Scientist: The target is a bacterial DUF2087 domain-containing protein, possibly a single domain of it, and the binder is an antibody Fv.

Target: MDDALKPYLDAESRITRWPTRKMKQDRAPLLAYLAAKFALGTFYNEKQVNELLKQWHTFEDWALLRRELIEQGYLQRNANGQAYWRTPGEKAYQDKEF

Starting design: VH: QVQLVQSGAEVKKPGSSVKVSCKASGYTSKDYIYHWVRQAPGQGLEWIGWIAPAFGVTEYNEKFKGKATITADESTNTAYMELSSLRSEDTAVYYCARGRLFSPLYYWGQGTLVTVSS VL: DIQMTQSPSTLSASVGDRVTITCRSSQSISTSNGANYLEWYQQKPGKAPKLLIYKASTLQSGVPARFSGSGSGTEFTLTISSLQPDDFATYYCFQSYNATFTFGQGTKVEVK

This is the structural model for those sequences.
Amino acid sequence: MDDALKPYLDAESRITRWPTRKMKQDRAPLLAYLAAKFALGTFYNEKQVNELLKQWHTFEDWALLRRELIEQGYLQRNANGQAYWRTPGEKAYQDKEF
Amino acid sequence: QVQLVQSGAEVKKPGSSVKVSCKASGYTSKDYIYHWVRQAPGQGLEWIGWIAPAFGVTEYNEKFKGKATITADESTNTAYMELSSLRSEDTAVYYCARGRLFSPLYYWGQGTLVTVSS
Amino acid sequence: DIQMTQSPSTLSASVGDRVTITCRSSQSISTSNGANYLEWYQQKPGKAPKLLIYKASTLQSGVPARFSGSGSGTEFTLTISSLQPDDFATYYCFQSYNATFTFGQGTKVEVK
Repeated sequence: MDDALKPYLDAESRITRWPTRKMKQDRAPLLAYLAAKFALGTFYNEKQVNELLKQWHTFEDWALLRRELIEQGYLQRNANGQAYWRTPGEKAYQDKEF
Repeated sequence: QVQLVQSGAEVKKPGSSVKVSCKASGYTSKDYIYHWVRQAPGQGLEWIGWIAPAFGVTEYNEKFKGKATITADESTNTAYMELSSLRSEDTAVYYCARGRLFSPLYYWGQGTLVTVSS
Repeated sequence: DIQMTQSPSTLSASVGDRVTITCRSSQSISTSNGANYLEWYQQKPGKAPKLLIYKASTLQSGVPARFSGSGSGTEFTLTISSLQPDDFATYYCFQSYNATFTFGQGTKVEVK
């Protein structure tokens, strides 16, 4: 677990708040942590993305987290938003291989 | 056992179109994608695009946008590729292959020769 | 798109030779945790390609041990330690790192 994340996690390993602009450097580790909850090579629709994010954070703003995961390149989606998938690479904590 | 069986060879005139099929047998998953790959005579492999049939999602090599249209029928486990406005340089063997996103092409069809000549 | 460049384009060799083929990507196709999204395929005339190696260095089931792969980042190699008659073929590298996949141009290994 990244030490930068510890202040943001509750006892159930959920993210409890979004880092303020002043603490902006903590956002990338937090997004990488959330991205690792998605299986590589799996397609998700938006409802499934939202439900997974609801499981891993407490402040009821899955729309913010989903937008940030896309904008920062941890997830990708097709043009019409019908499908999302996790990006491989350094932005993810865990890669699951076939 | 997984098999990908493609439709038979085609001879076409310039300006026409062709639709090649690729039927999968055996186990399937909503997360499988079907690739199309071209090989012109004496040339290397070129990736054309893929489709995720369960989601109706496609991705294309920029070179083939407007030339190739990839579709699928999930109920029959069949992927299709249509080539439009055929030219002689479209003469090639067209392969389908199956895998998952960010994974190898584990299974290949036998190839379909499309010949474009007047 | 990620460009994949192989060298050499053609390689003349004899049975028993050690053969090395290189593949370079235009950007890294490796993750920070060490996963390499590169495959090697073998193709013989009139046949579909066959997967040899994935994740840069893992042999596919049924592939002879004389084949090996190595590399990371932007540079990768396929090595045949002692070339056999069955190994005269064309070899392709392939990146599976992003959603717009790319083959190298191929390396033909032919009889000297």

How does the Fv sit?

Colleague: All structures and binding effects here are computed predictions, not experimental findings. Numbering runs sequentially along each chain. VH I33, W50, A52, F55 and L101 gather around the target's F43, while VH D31 and R100 hydrogen-bond to the backbone of that same loop, at F43 and G41 respectively. VH V57, L101 and F102 meet the target's W85 on a strand. Just beyond, VH F102 and VL T31, Y37 and Y97 lie against the target's loop residue P88.

Scientist: What does I to F at position 33 of VH, in CDR-H1, do?

Colleague: It is predicted to be highly damaging. I33 rests against the target's F43, and with phenylalanine the complex cannot be modelled reliably. Both side chains are hydrophobic, so the likely trouble is fitting a larger, rigid ring into that space. I33 stays.

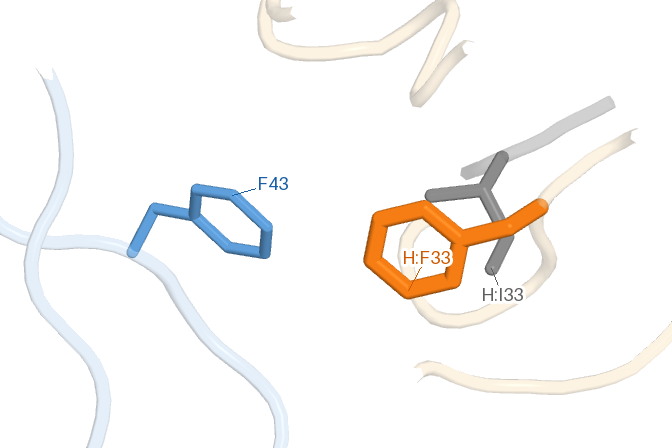
I to F at VH position 33 beside target F43, with the old side chain gray, the new one orange and target residues blue. These views use one predicted model apiece and draw its polar contacts as dashes; the text follows the consensus of the predictions, so the two can differ.

Scientist: And R to P at position 100 of VH, in CDR-H3?

Colleague: That underperforms badly in silico. R100 hydrogen-bonds to the target's G41 backbone, whereas the proline variant has no dependable placement. Proline has no hydrogen-bond donor and constrains the loop, and either could matter.

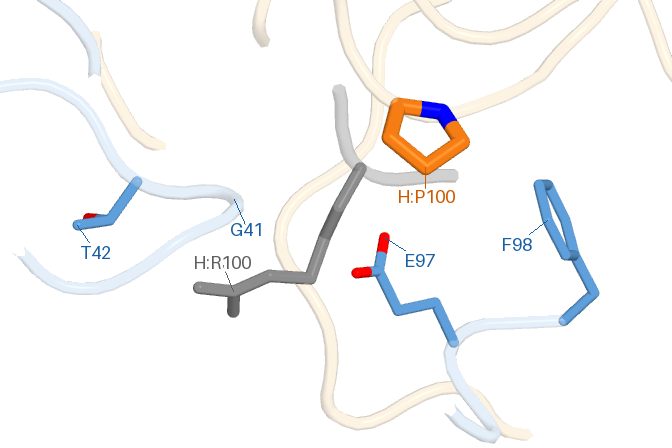
R to P at VH position 100, with target G41, T42, E97 and F98.

Scientist: What about F to Y at position 55 of VH, in CDR-H2?

Colleague: The mutation is predicted to be deleterious. F55 touches the target's F43 and A83, but tyrosine keeps only F43. The binder shifts, and VH D31 loses its bond to the F43 backbone. The added hydroxyl may be hard to accommodate on this nonpolar surface, so F55 remains.

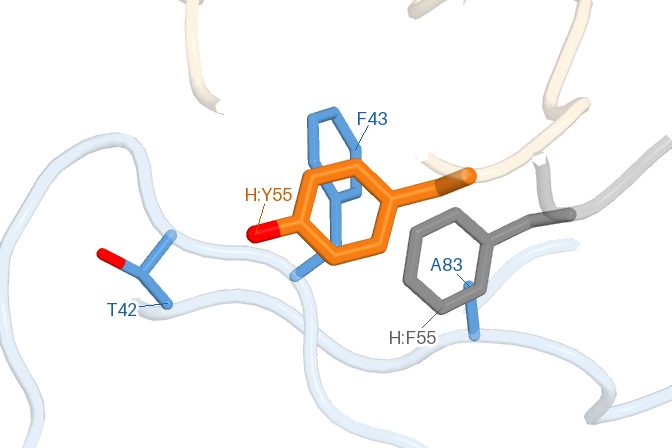
F to Y at VH position 55, with target T42, F43 and A83.

Scientist: How does T to D at position 31 of VL, in CDR-L1, fare?

Colleague: It is predicted to be neutral. Aspartate lies against the target's P88 and G89 as threonine does, although the binder moves somewhat. A short polar side chain seems sufficient, and the starting design is still the best design so far.

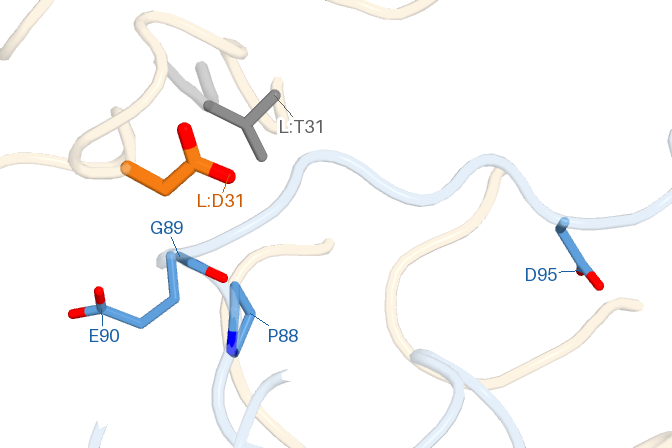
T to D at VL position 31, with target P88, G89, E90 and D95.

Scientist: And T to H at position 31 of VL?

Colleague: Histidine underperforms in silico. The Fv docks differently, and this residue leaves the target's P88 and G89 to touch G73 and hydrogen-bond to its backbone. Perhaps the ring is too bulky for the spot that threonine and aspartate occupy. A new hydrogen bond need not mean a better design.

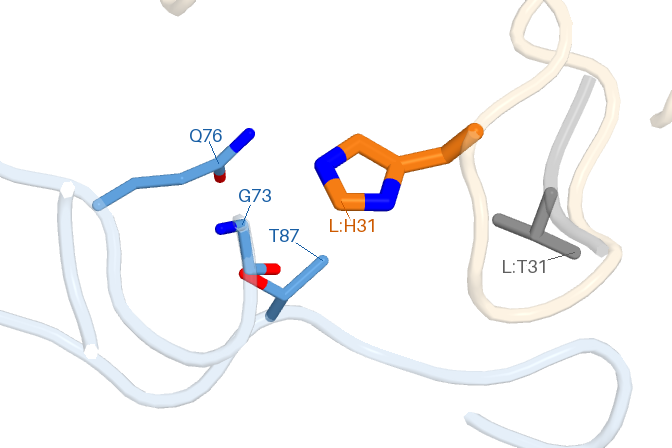
T to H at VL position 31, with the old binder laid onto the new pose and target G73, Q76 and T87 drawn.

Scientist: What comes of N to T at position 98 of VL, in CDR-L3?

Colleague: It is predicted to be beneficial, and becomes the best design so far. Neither residue makes a lasting contact with the target. Elsewhere, VH R100 gains a hydrogen bond to the target's T42, and VH F102 reaches T87. The effect looks indirect, possibly through the way CDR-L3 supports the neighboring CDR-H3.

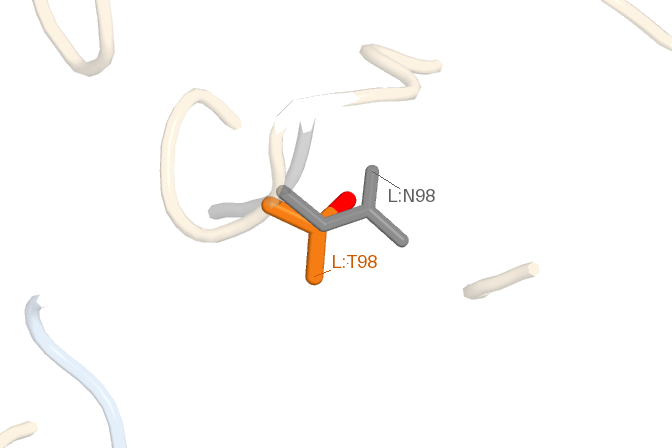
N to T at VL position 98, with no target residue close enough to draw.

Scientist: On that background, what does A to N at position 52 of VH do?

Colleague: It outperforms the best design so far in silico and is carried forward. Like alanine, asparagine touches the target's F43. VH F55, in the same CDR-H2 loop, now extends to the target's Y44 and N45, though VL Y97 loses G89. An amide can hydrogen-bond within a loop, so it may help position F55.

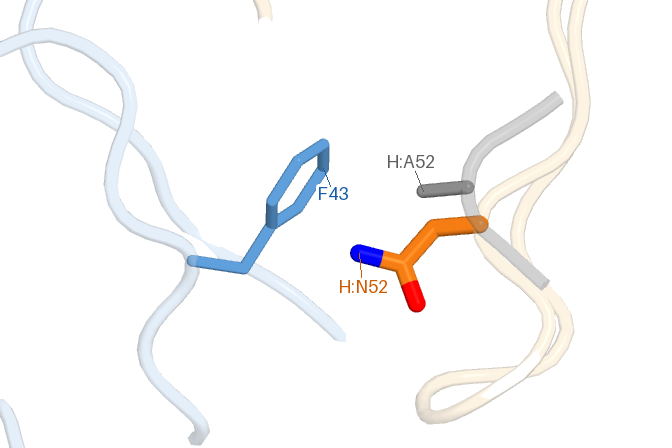
A to N at VH position 52, with target F43.

Scientist: Next, D to I at position 31 of VH, in CDR-H1?

Colleague: The step is predicted to be damaging. D31 touches the target's T42 and hydrogen-bonds to the F43 backbone, while isoleucine only grazes G41, T42 and F43. VH R100 also trades its bonds to G41 and T42 for one to the L40 backbone. This stretch of the target appears to need a polar partner, so D31 stays.

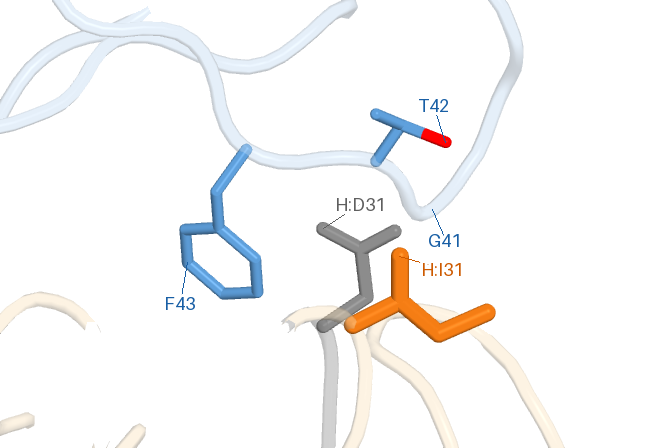
D to I at VH position 31, with target G41, T42 and F43.

Scientist: What happens with W to L at position 50 of VH, in CDR-H2?

Colleague: It is predicted to be strongly deleterious. Tryptophan lies against the target's F43, but leucine holds no consistent contact. VH V57 now meets F43, and VH R100 loses its bond to G41. Leucine probably lacks the reach and broad face of the indole ring.

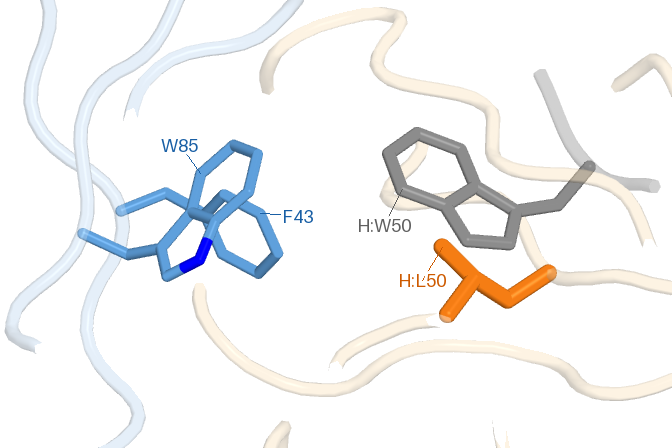
W to L at VH position 50, with target F43 and W85.

Scientist: And L to N at position 101 of VH, in CDR-H3?

Colleague: That variant underperforms by a wide margin in silico. L101 bridges the target's F43 and W85, and with asparagine no trustworthy binding mode emerges. The two are similar in size, which suggests that the space between these aromatic rings needs a nonpolar occupant.

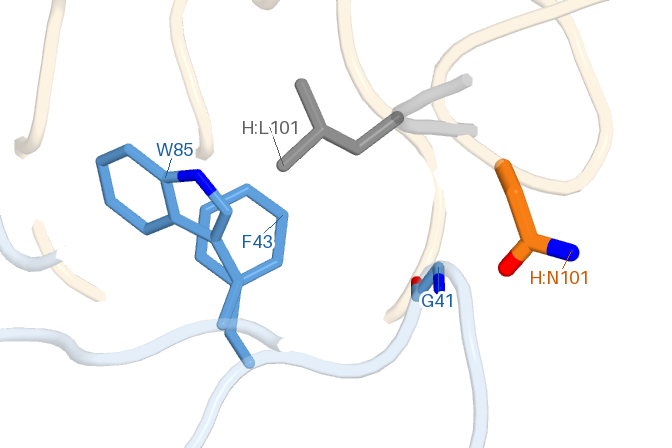
L to N at VH position 101, with the variant laid onto the earlier design's pose and target G41, F43 and W85 drawn.

Scientist: How about R to S at position 100 of VH?

Colleague: Serine is predicted to be severely damaging. In the best design so far, R100 hydrogen-bonds to the target's G41 backbone and to T42; with serine, the docking becomes uncertain. Since both serine and proline fare poorly, the likely common cause is losing arginine's long reach and hydrogen-bond donors.

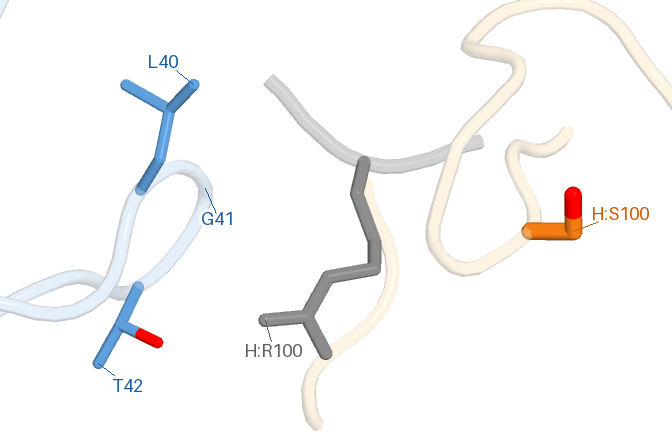
R to S at VH position 100, with the variant laid onto the earlier design's pose and target L40, G41 and T42 drawn.

Scientist: What does N to L at position 52 of VH give?

Colleague: It is predicted to be markedly deleterious. Leucine still touches the target's F43, and VL A99 even gains a contact with W85, so the contacts don't explain the drop. Possibly the site accepts a tiny alanine or a flat, polar amide but not a bulkier branched hydrocarbon. N52 is kept.

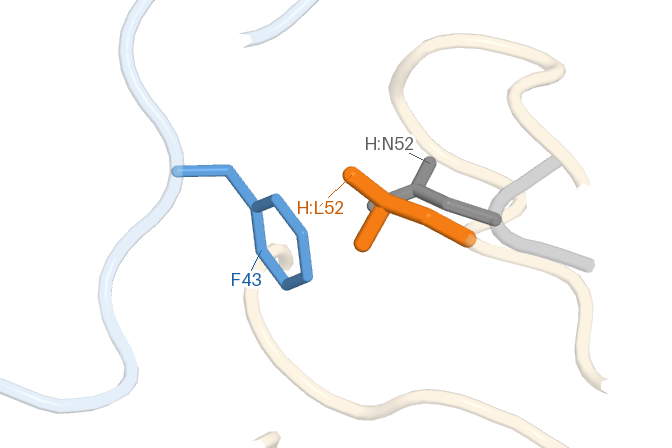
N to L at VH position 52, with target F43.

Scientist: And Y to W at position 37 of VL, in CDR-L1?

Colleague: Tryptophan is predicted to be tolerated, with no real gain. Either ring rests on the target's L40 and P88, and the variant adds a contact between VH W50 and the target's W85. Aromatic faces pair well with proline, and tyrosine seems to supply enough already, so it stays.

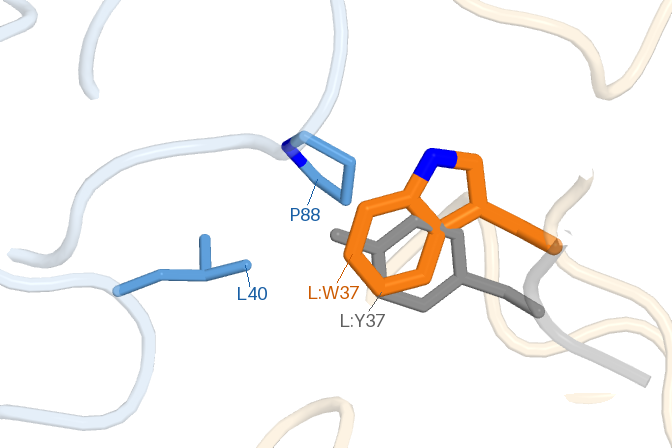
Y to W at VL position 37, with target L40 and P88.

Scientist: What about E to V at position 59 of VH, in CDR-H2?

Colleague: This is predicted to be advantageous, and gives a new best design so far. Glutamate and valine both just brush the target's W85, and VL Y97 regains G89. Removing a charge beside a hydrophobic patch may help, though such faint contact leaves the cause open.

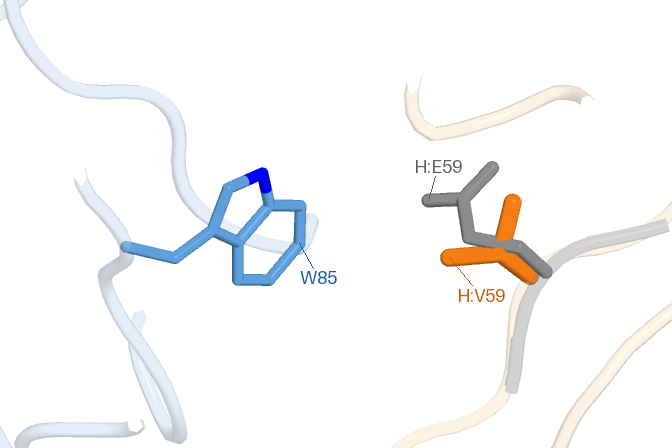
E to V at VH position 59, with target W85.

Scientist: With those mutations in place, how does T to D at position 31 of VL behave?

Colleague: Again it is predicted to be neutral. Both side chains touch the target's P88. VL T98 picks up the target's Y93, while VL Y97 lets go of G89. Aspartate offers no advantage on either background, and T31 is retained.

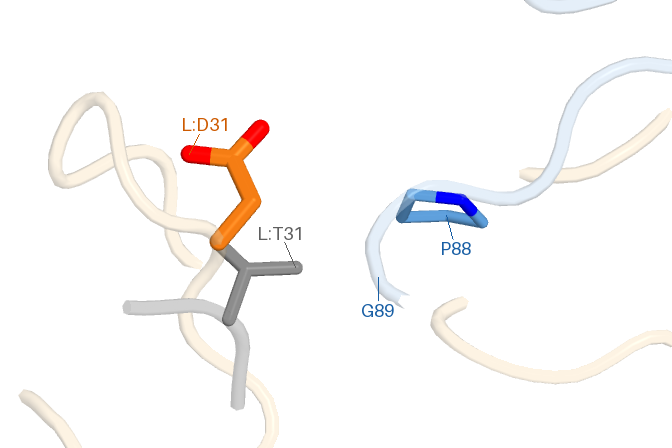
T to D at VL position 31, with target P88 and G89.

Scientist: And D to N at position 31 of VH?

Colleague: It performs about equally in silico and is not carried forward. Asparagine preserves the contact with the target's T42 and the hydrogen bond to the F43 backbone, although VL Y97 loses G89. Together with the isoleucine result, this suggests that hydrogen bonding matters here more than charge.

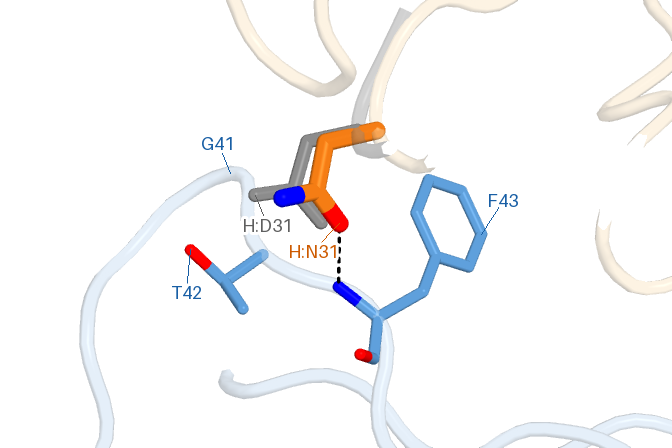
D to N at VH position 31, with target G41, T42 and F43.

Scientist: What does F to D at position 102 of VH, in CDR-H3, do?

Colleague: It is predicted to be highly deleterious. F102 spans the target's W85, T87 and P88, and the aspartate variant cannot be placed with any assurance. Replacing a broad ring with a short charged group probably forfeits that packing and puts a charge against a largely nonpolar surface.

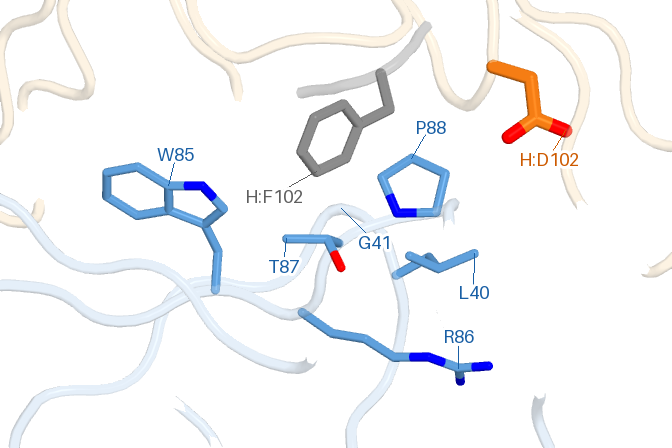
F to D at VH position 102, with the variant laid onto the earlier design's pose and target L40, G41, W85, R86, T87 and P88 drawn.

Scientist: Which design is best overall, then?

Colleague: The one combining N to T at position 98 of VL, A to N at position 52 of VH and E to V at position 59 of VH. It far outperforms the starting design in silico, with a confidently modelled interface.

Final design: VH: QVQLVQSGAEVKKPGSSVKVSCKASGYTSKDYIYHWVRQAPGQGLEWIGWINPAFGVTVYNEKFKGKATITADESTNTAYMELSSLRSEDTAVYYCARGRLFSPLYYWGQGTLVTVSS VL: DIQMTQSPSTLSASVGDRVTITCRSSQSISTSNGANYLEWYQQKPGKAPKLLIYKASTLQSGVPARFSGSGSGTEFTLTISSLQPDDFATYYCFQSYTATFTFGQGTKVEVK

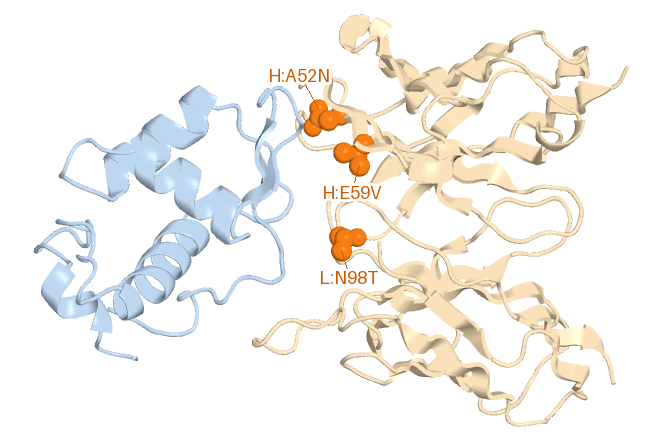
The whole final complex, with the target pale blue, the binder pale orange and side chains that differ from the start as orange spheres.

Scientist: So what does this target want from a binder?

Colleague: The predictions favor closely fitted nonpolar side chains around the target's F43, W85 and P88: in VH, isoleucine at 33, tryptophan at 50, phenylalanine at 55, leucine at 101 and phenylalanine at 102, with tyrosine or tryptophan at VL 37. For the target's backbone at G41 and F43, they favor hydrogen-bonding partners: arginine at VH 100 and aspartate or asparagine at VH 31. Around that core, they prefer asparagine at VH 52, valine at VH 59 and threonine at VL 98, apparently for indirect reasons, and a short polar residue at VL 31.

They argue against larger rings at VH 33 or VL 31, a hydroxyl on VH F55, leucine at VH 50 or 52, isoleucine at VH 31, shortening VH R100, and polar or charged replacements for VH L101 and F102.